Designing a small binder for a Treponema dehydratase

A lone tryptophan sits in a helix of the target, 3-hydroxylacyl-ACP dehydratase from Treponema, at a site that also includes loops and strands. The binder is an 87-residue miniprotein. All structures are computed, and each substitution's effect is inferred from them rather than measured.

Target: MTDDALPQQMDRSMIEKLLPHKGKMFLQDRITSYDPEANIICTEFDVKEDCIFYDVAAGGIPGWASFEIMAQGISALASIKRILRHDMTPPKSGVVLSVTDFSAAQSVFKKGEVLYMTVSEDCCVGNVYKYFCRLYLDRDKTDLKIQTNISVMEVDDIRGVLENNV

Starting binder: LDEDKVETYNKIFDLSDGKTYDIVIKLQGKTATITINGGDEVVYEFTEEEVEEAEEIAEESDFDEEYVKVDYYLNLAAKQAMKLIEQ

In silico complex, binder last:
Amino acid sequence: MTDDALPQQMDRSMIEKLLPHKGKMFLQDRITSYDPEANIICTEFDVKEDCIFYDVAAGGIPGWASFEIMAQGISALASIKRILRHDMTPPKSGVVLSVTDFSAAQSVFKKGEVLYMTVSEDCCVGNVYKYFCRLYLDRDKTDLKIQTNISVMEVDDIRGVLENNV
Amino acid sequence: LDEDKVETYNKIFDLSDGKTYDIVIKLQGKTATITINGGDEVVYEFTEEEVEEAEEIAEESDFDEEYVKVDYYLNLAAKQAMKLIEQ
């Protein structure tokens, strides 16, 4: 089906259906827009104690953790694209990656801050996809704090990564 | 598993101070091997608590349980790599 009902804005409960992550590993609170043809997605995350990266001594999360949050945005966009094209085949796993040209103006994001993110595909070479990622502290996206490239490699079978007999 | 596989992940960080880092993380079994800028390998063994948490997180996933587990281990390894860079 064409799924004309798939909304352009999604709350946490809707995004949970797009990603396999649950609980403290689930790092998406809102999708505010996406464009599957332009390969762009805008997401938001509320910094909170119930988060895998939360550091009590720092009162927040480290800035470097933002690349996992933005990577989940990449995964959400991929799921949206599969839904919109009615792709019934099993998804390929997207695995980690390089983080390059990382620019950070803030090393810790405090509890209560809202992170506003834009993720767009820049290019792909073979099975490696490069995304340009930006993180802001304001809805109007004028207070840029993180800018980086995240590359994701598609793999056919991820099961072998953790086996002892490598 | 038909093949003995270790996925090598190259990471390069530019921390806005003009420095960049070439970070290689190898996940194998329940360990991560980290190399920063071609230096000595640092082997990090995931703790029993971390392994148990990884299994719980994977079991709770709606689908693609193995992907979620690998992603969790990779984030733990990335955290260790960042600690090595910042010391």

Each candidate is made from the working design, the best so far, and compared with it. Residues belong to the binder unless assigned to the target.

Would isoleucine in place of Lys5 and leucine in place of Tyr67 alter binding?

Prediction: No, essentially not. Leucine cannot reproduce tyrosine's hydrogen bond to the backbone of target Gly94, but in a shifted pose it rests against target Ser93 and Val95, which may compensate. Position 5 contributes little contact either way.

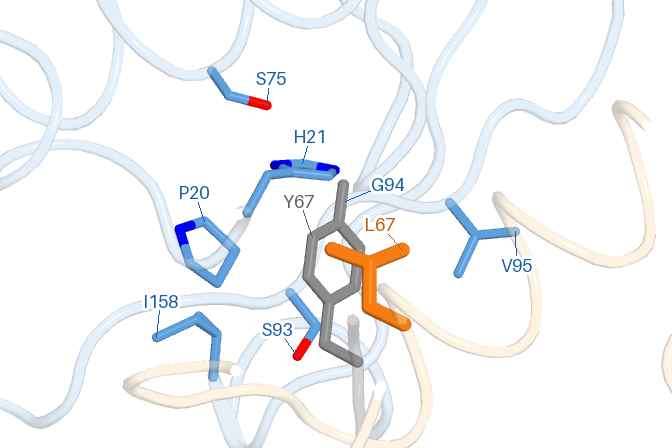
Leucine in place of Tyr67 near target Ser93, Gly94 and Val95, with the old side chain gray, the new orange and target residues blue. Only one of the repeated predictions is pictured each time, with dashes for its possible hydrogen bonds; the description keeps to bonds found in a majority of the models.

True or false: valine in place of Leu15, methionine in place of Gly29, isoleucine in place of Ser61 and phenylalanine in place of Tyr72 weaken binding.

Prediction: True, greatly. No reliable complex emerges, so the cause is unclear. Previously, Ser61 met target Pro20, and Tyr72 lay against target Met25 and Ile52.

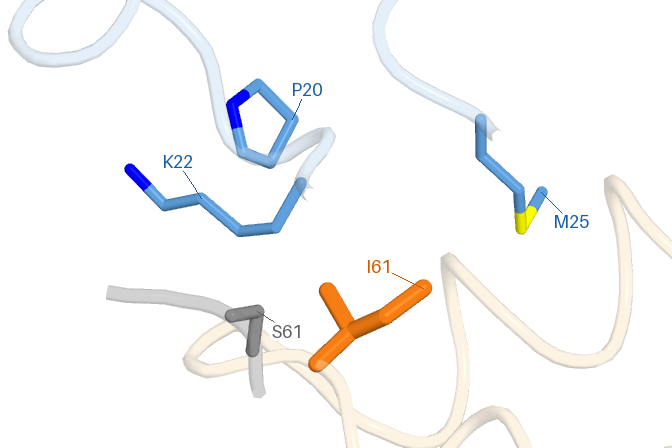
Isoleucine in place of Ser61, with target Pro20, Lys22 and Met25.

Should I expect a boost from asparagine in place of Asp14, isoleucine in place of Leu15, phenylalanine in place of Leu27 and valine in place of Leu74?

Prediction: No, expect little change. Asparagine removes a negative charge near target Asp101 and adds backbone bonding to target Val99, without evident net gain. The other positions make scant contact.

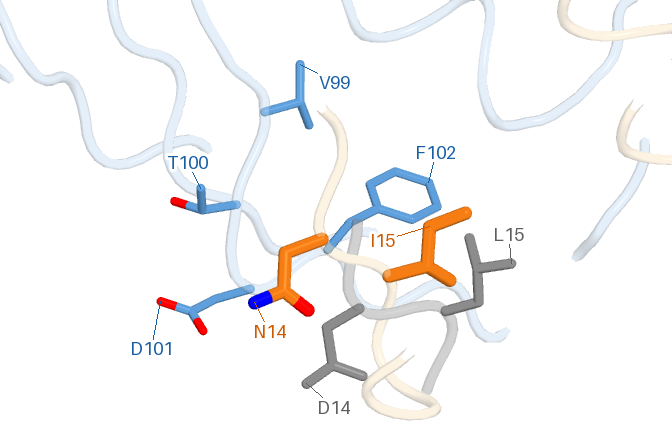
Asparagine in place of Asp14 and isoleucine in place of Leu15, with target Val99 through Phe102.

Would glutamate in place of Ser61 and alanine in place of Tyr72 make a difference?

Prediction: Yes, much weaker binding, with no dependable pose. Alanine lacks the ring that covered target Met25 and Ile52, but both unresolved candidates so far alter positions 61 and 72 together, so neither is singled out.

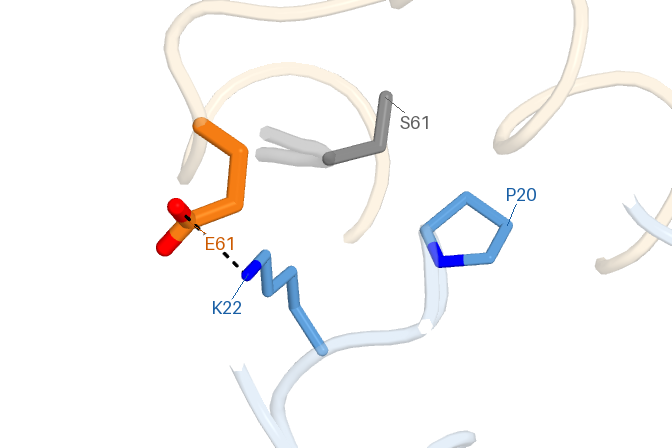
Glutamate in place of Ser61, with target Pro20 and Lys22.

True or false: proline in place of Lys5, asparagine in place of Asp62, lysine in place of Val68 and alanine in place of Val70 make a weaker binder.

Prediction: True, far weaker, and its placement is uncertain. Possible costs include Asp62's salt bridge to target Lys22 and the valines' nonpolar contacts, Val68 with target Pro20 and Val70 with target Ile158, Val161 and Leu162.

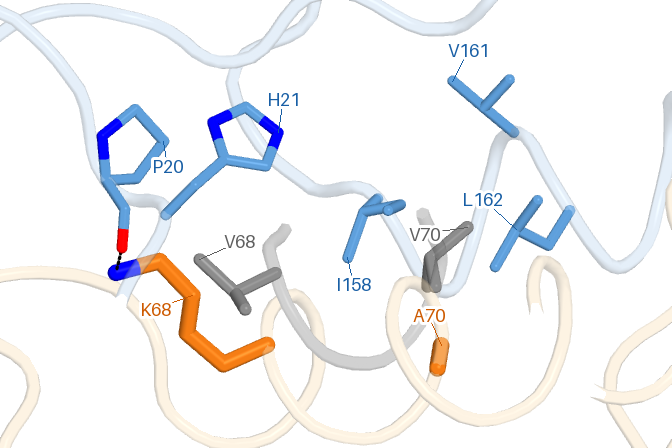
Lysine in place of Val68 and alanine in place of Val70, with target Pro20, Ile158, Val161 and Leu162.

Should I expect methionine in place of Asp14 and glutamate in place of Leu27 to help?

Prediction: No, binding holds level. Methionine reaches target Trp64, and glutamate pairs with target Arg159. Lost backbone bonds, from position 14 to target Phe102 and Ile12 to target Val99, may offset these gains.

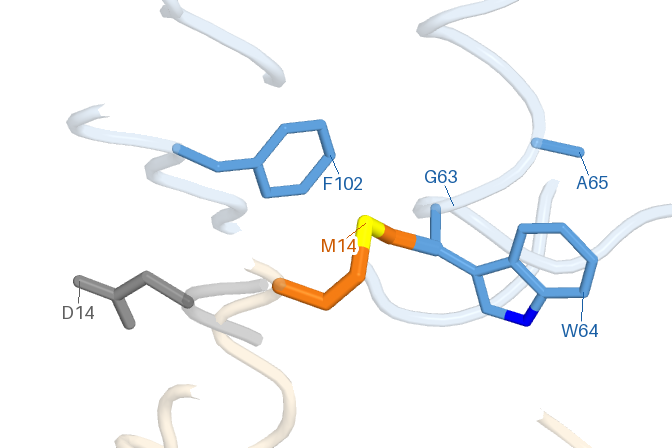
Methionine in place of Asp14 near target Trp64 and Phe102, with the old binder overlaid on the new pose.

Would glutamate in place of Lys5 and arginine in place of Glu66 change binding?

Prediction: Yes, it becomes much stronger. Their own contacts do not explain this: Glu5 has no lasting partner, and Arg66 sits near the like charge of target Arg159. The shifted pose may matter more, as Lys11 and Ile12 bond to the backbone of target Val96 and Leu97, respectively, and Leu15 meets target Phe67. This becomes the working design.

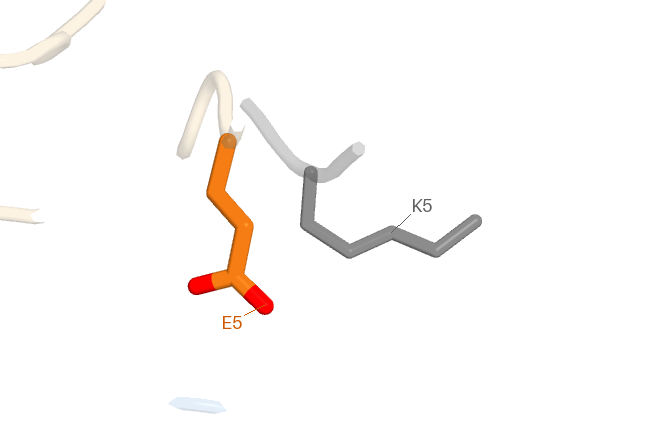
Glutamate in place of Lys5, with the old binder overlaid on the new pose and no target residue close enough to draw.

True or false: glycine in place of Ser16, phenylalanine in place of Tyr67, methionine in place of Leu76 and alanine in place of Glu86 weaken binding.

Prediction: True, sharply. Hydrogen bonds from Tyr67 to target Gly94 and Glu86 to target Trp64 vanish, and position 16 loosens from target Phe102. Since leucine was tolerated at 67 earlier, the missing hydroxyl may not be the explanation.

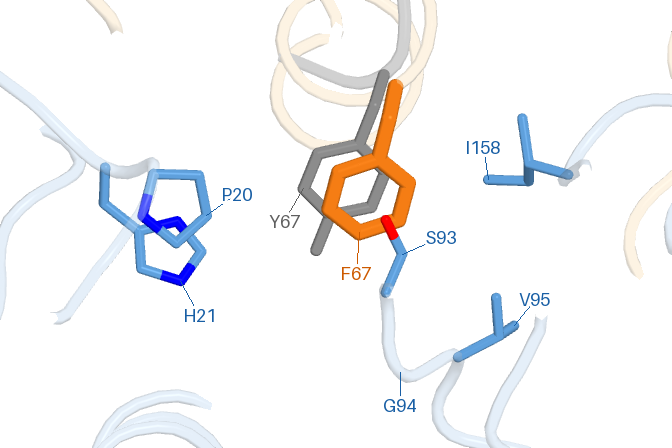
Phenylalanine in place of Tyr67, with target Pro20, Ser93, Gly94 and Ile158.

Should I expect a gain from phenylalanine in place of Tyr9 and valine in place of Ile57?

Prediction: No, expect about the same. These conservative substitutions keep position 9 against target Ile158 and position 57 against target Lys22. Tyr67's bond to target Gly94 disappears without apparent cost.

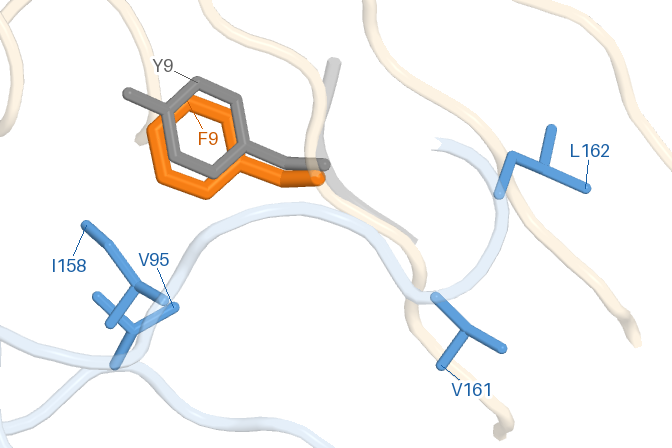
Phenylalanine in place of Tyr9, with target Val95, Ile158, Val161 and Leu162.

Would phenylalanine in place of Tyr9 and leucine in place of Lys11 affect binding?

Prediction: Yes, it becomes far weaker. Position 11 loses its hydrogen bond to target Val96, and Ile12 its pairing with target Leu97. Phe9 was just tolerated, so suspicion falls on Leu11, at least in this setting.

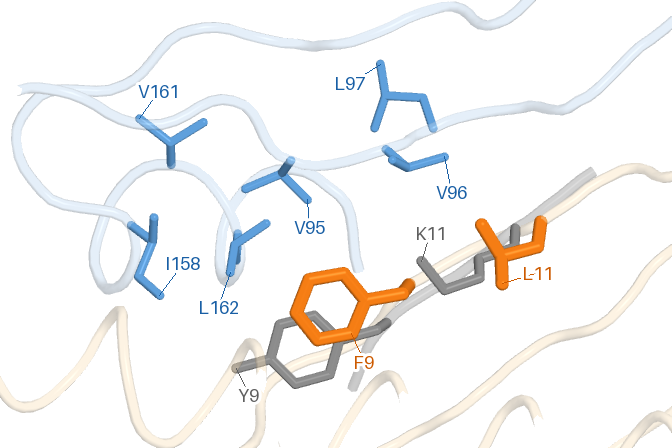
Phenylalanine in place of Tyr9 and leucine in place of Lys11, with target Val95, Val96 and Leu97.

True or false: glutamate in place of Phe63 and leucine in place of Asn75 make a weaker binder.

Prediction: True, and the pose is different. Phe63 covered target Leu19, Pro20 and Pro91, a nonpolar patch ill suited to a charge, and glutamate leaves it. That probably outweighs Leu75's added contact with target Trp64.

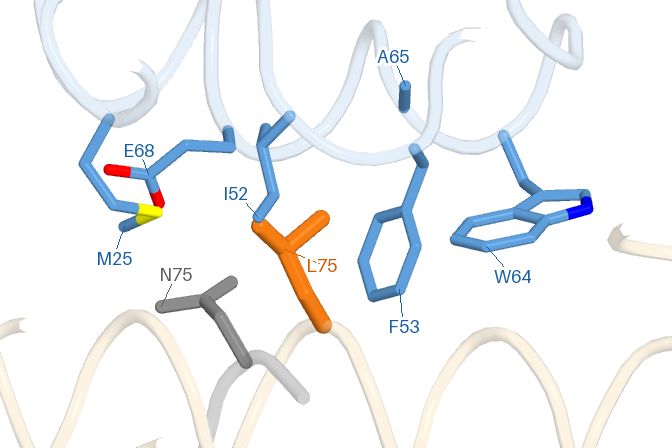
Leucine in place of Asn75, with target Met25, Phe53, Trp64 and Glu68.

Should I expect a boost from leucine in place of Lys11, serine in place of Asp14, glutamate in place of Arg66 and leucine in place of Asn75?

Prediction: Yes, a boost is likely. Leu75 adds target Phe67 to neighbors that include target Met25 and Phe53, greasy surroundings that suit leucine. The first strand realigns: Asn10 pairs with the backbone of target Val99, Leu11 rests against that valine, and Ser14 pairs with target Phe102 and Ala104. Glu66 sits away from target Arg159. Both leucines appeared in poorer candidates, so context seems important and no single substitution earns the credit. All four enter the working design.

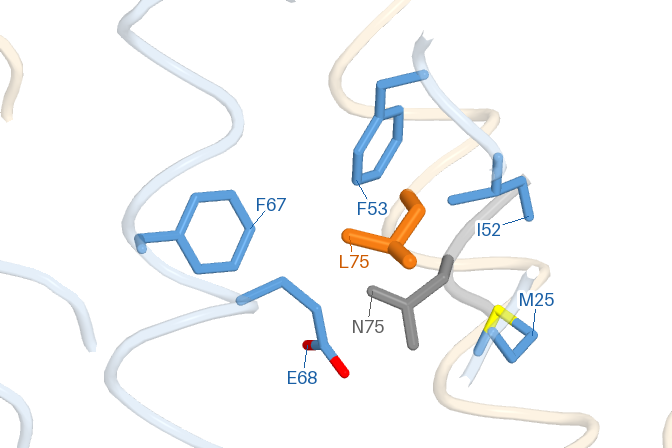
Leucine in place of Asn75, with target Met25, Phe53, Phe67 and Glu68.

Would lysine in place of Glu5 and tyrosine in place of Glu7 shift binding?

Prediction: Yes, it weakens. Neither glutamate had a regular partner, whereas lysine forms a salt bridge with target Glu163 and tyrosine meets target Leu162. These added contacts leave the decline unexplained.

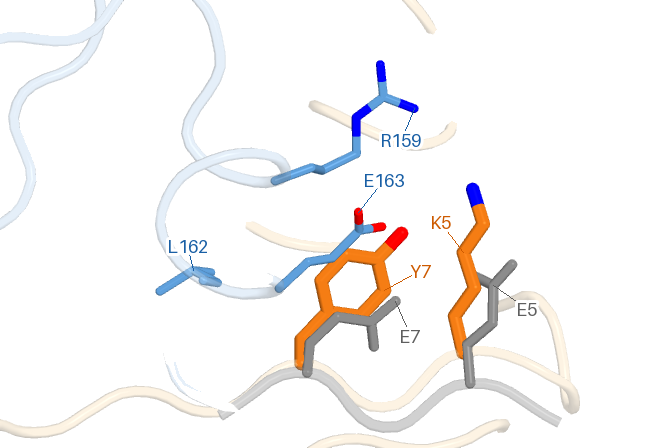
Lysine in place of Glu5 and tyrosine in place of Glu7 near target Leu162 and Glu163, with the old binder overlaid on the new pose.

True or false: lysine in place of Glu7, valine in place of Asp62, glycine in place of Ala78 and glutamate in place of Met82 weaken binding.

Prediction: True. Valine cannot keep the salt bridge to target Lys22, and glycine withdraws from target Trp64 and may destabilize its own helix. Glu82's new hydrogen bond to that tryptophan apparently cannot compensate.

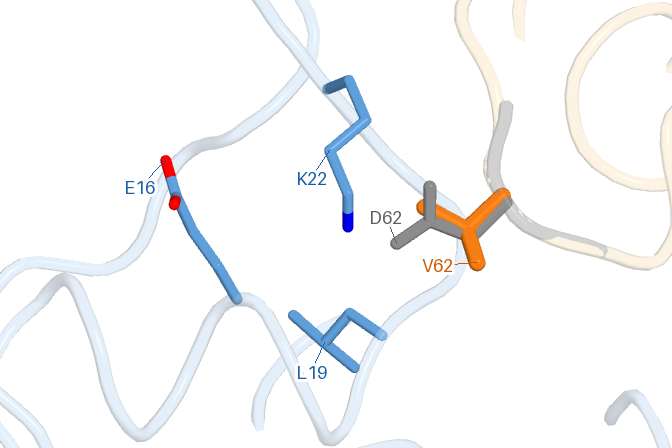
Valine in place of Asp62, with target Glu16, Leu19 and Lys22.

Should I expect improvement from phenylalanine in place of Glu7, phenylalanine in place of Ser61, tyrosine in place of Asp64 and asparagine in place of Tyr67?

Prediction: No, expect a steep decline. The new rings find contacts, but hydrogen bonds to target Ser93 and Gly94 go, as does Asp62's salt bridge. Added bulk may disturb the loop's fit, while Asn67 only grazes the target.

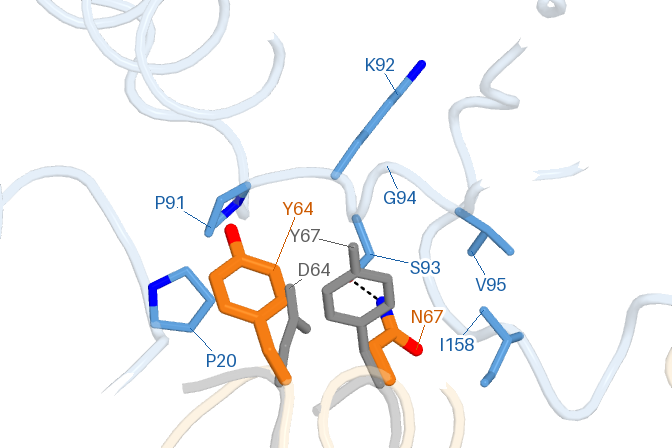
Asparagine in place of Tyr67 and tyrosine in place of Asp64, with target Pro20, Pro91, Ser93 and Gly94.

Would threonine in place of Ile12 and proline in place of Val70 matter to binding?

Prediction: Yes, it weakens greatly. Threonine keeps the backbone pairing but loses contact with target Thr100. Position 70 has no persistent contact before or after, yet proline could distort the helix, perhaps explaining why Asp64 and Tyr67 lose bonds to target Ser93 and Gly94.

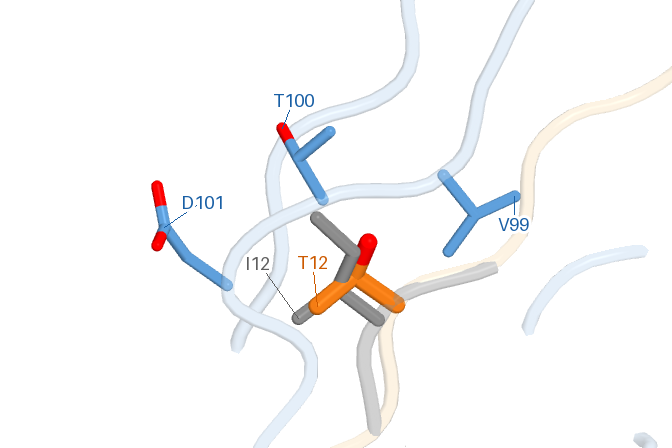
Threonine in place of Ile12, with target Val99, Thr100 and Asp101.

True or false: threonine in place of Phe63 and valine in place of Lys79 make a weaker binder.

Prediction: True. Val79 gains target Phe53, but threonine, like glutamate earlier, abandons the patch around target Pro20, suggesting that it needs a large nonpolar partner. The strand pairing also slips.

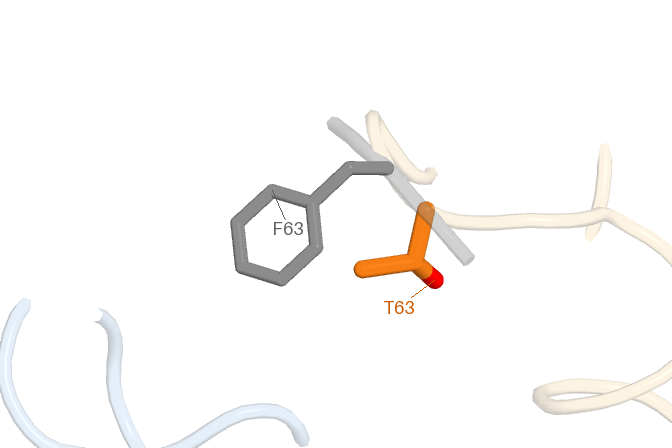
Threonine in place of Phe63, with the old binder overlaid on the new pose and no target residue close enough to draw.

Should I expect asparagine in place of Asp2 and leucine in place of Asp64 to boost binding?

Prediction: No, expect no real change. Leucine trades hydrogen bonding with target Ser93 for packing against it and target Pro20, apparently an even exchange. Asn2 merely brushes target Arg159.

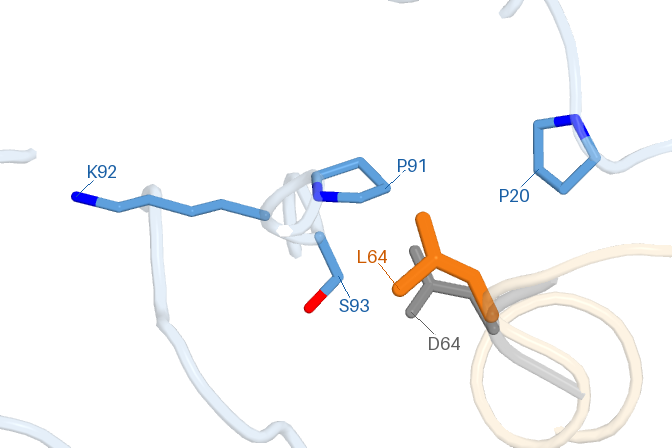
Leucine in place of Asp64, with target Pro20, Pro91 and Ser93.

The best design overall is the twelfth candidate, predicted to bind far better than the start through a confidently modelled interface. It carries Glu5, Leu11, Ser14 and Leu75, with position 66 restored to glutamate.

Final binder: LDEDEVETYNLIFSLSDGKTYDIVIKLQGKTATITINGGDEVVYEFTEEEVEEAEEIAEESDFDEEYVKVDYYLLLAAKQAMKLIEQ

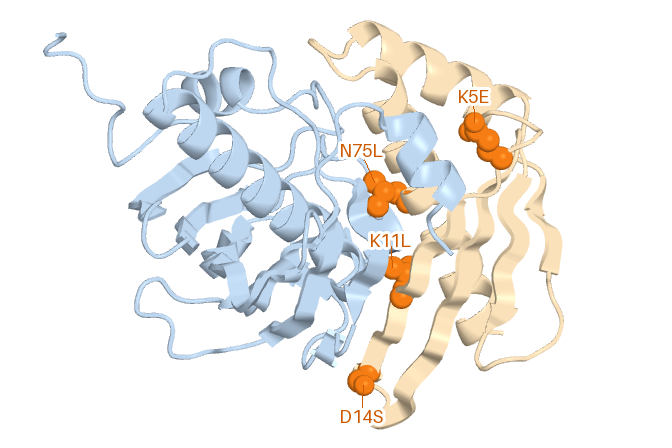
The final complex, with the target pale blue, the binder pale orange and side chains that differ from the start as orange spheres.

The predictions favor a binder strand, positions 10 to 14, paired with the backbone of target Val99, Phe102 and Ala104, with nonpolar side chains at 11 to 13 and Phe13 reaching target Trp64 and Phe67. They favor a large nonpolar group at 63 over target Leu19, Pro20 and Pro91, an acid at 62 beside target Lys22, and a sizeable side chain at 67 near target Ser93. Along the second helix, the favored arrangement places Tyr72 and Leu75 against target Met25, and Ala78, Lys79 and Met82 around target Trp64.

Though drawn from combined substitutions, the predictions argue against small or charged residues at 63, proline or glycine within that helix, a crowded loop at 61 to 64, and extra contacts gained at the expense of strand pairing.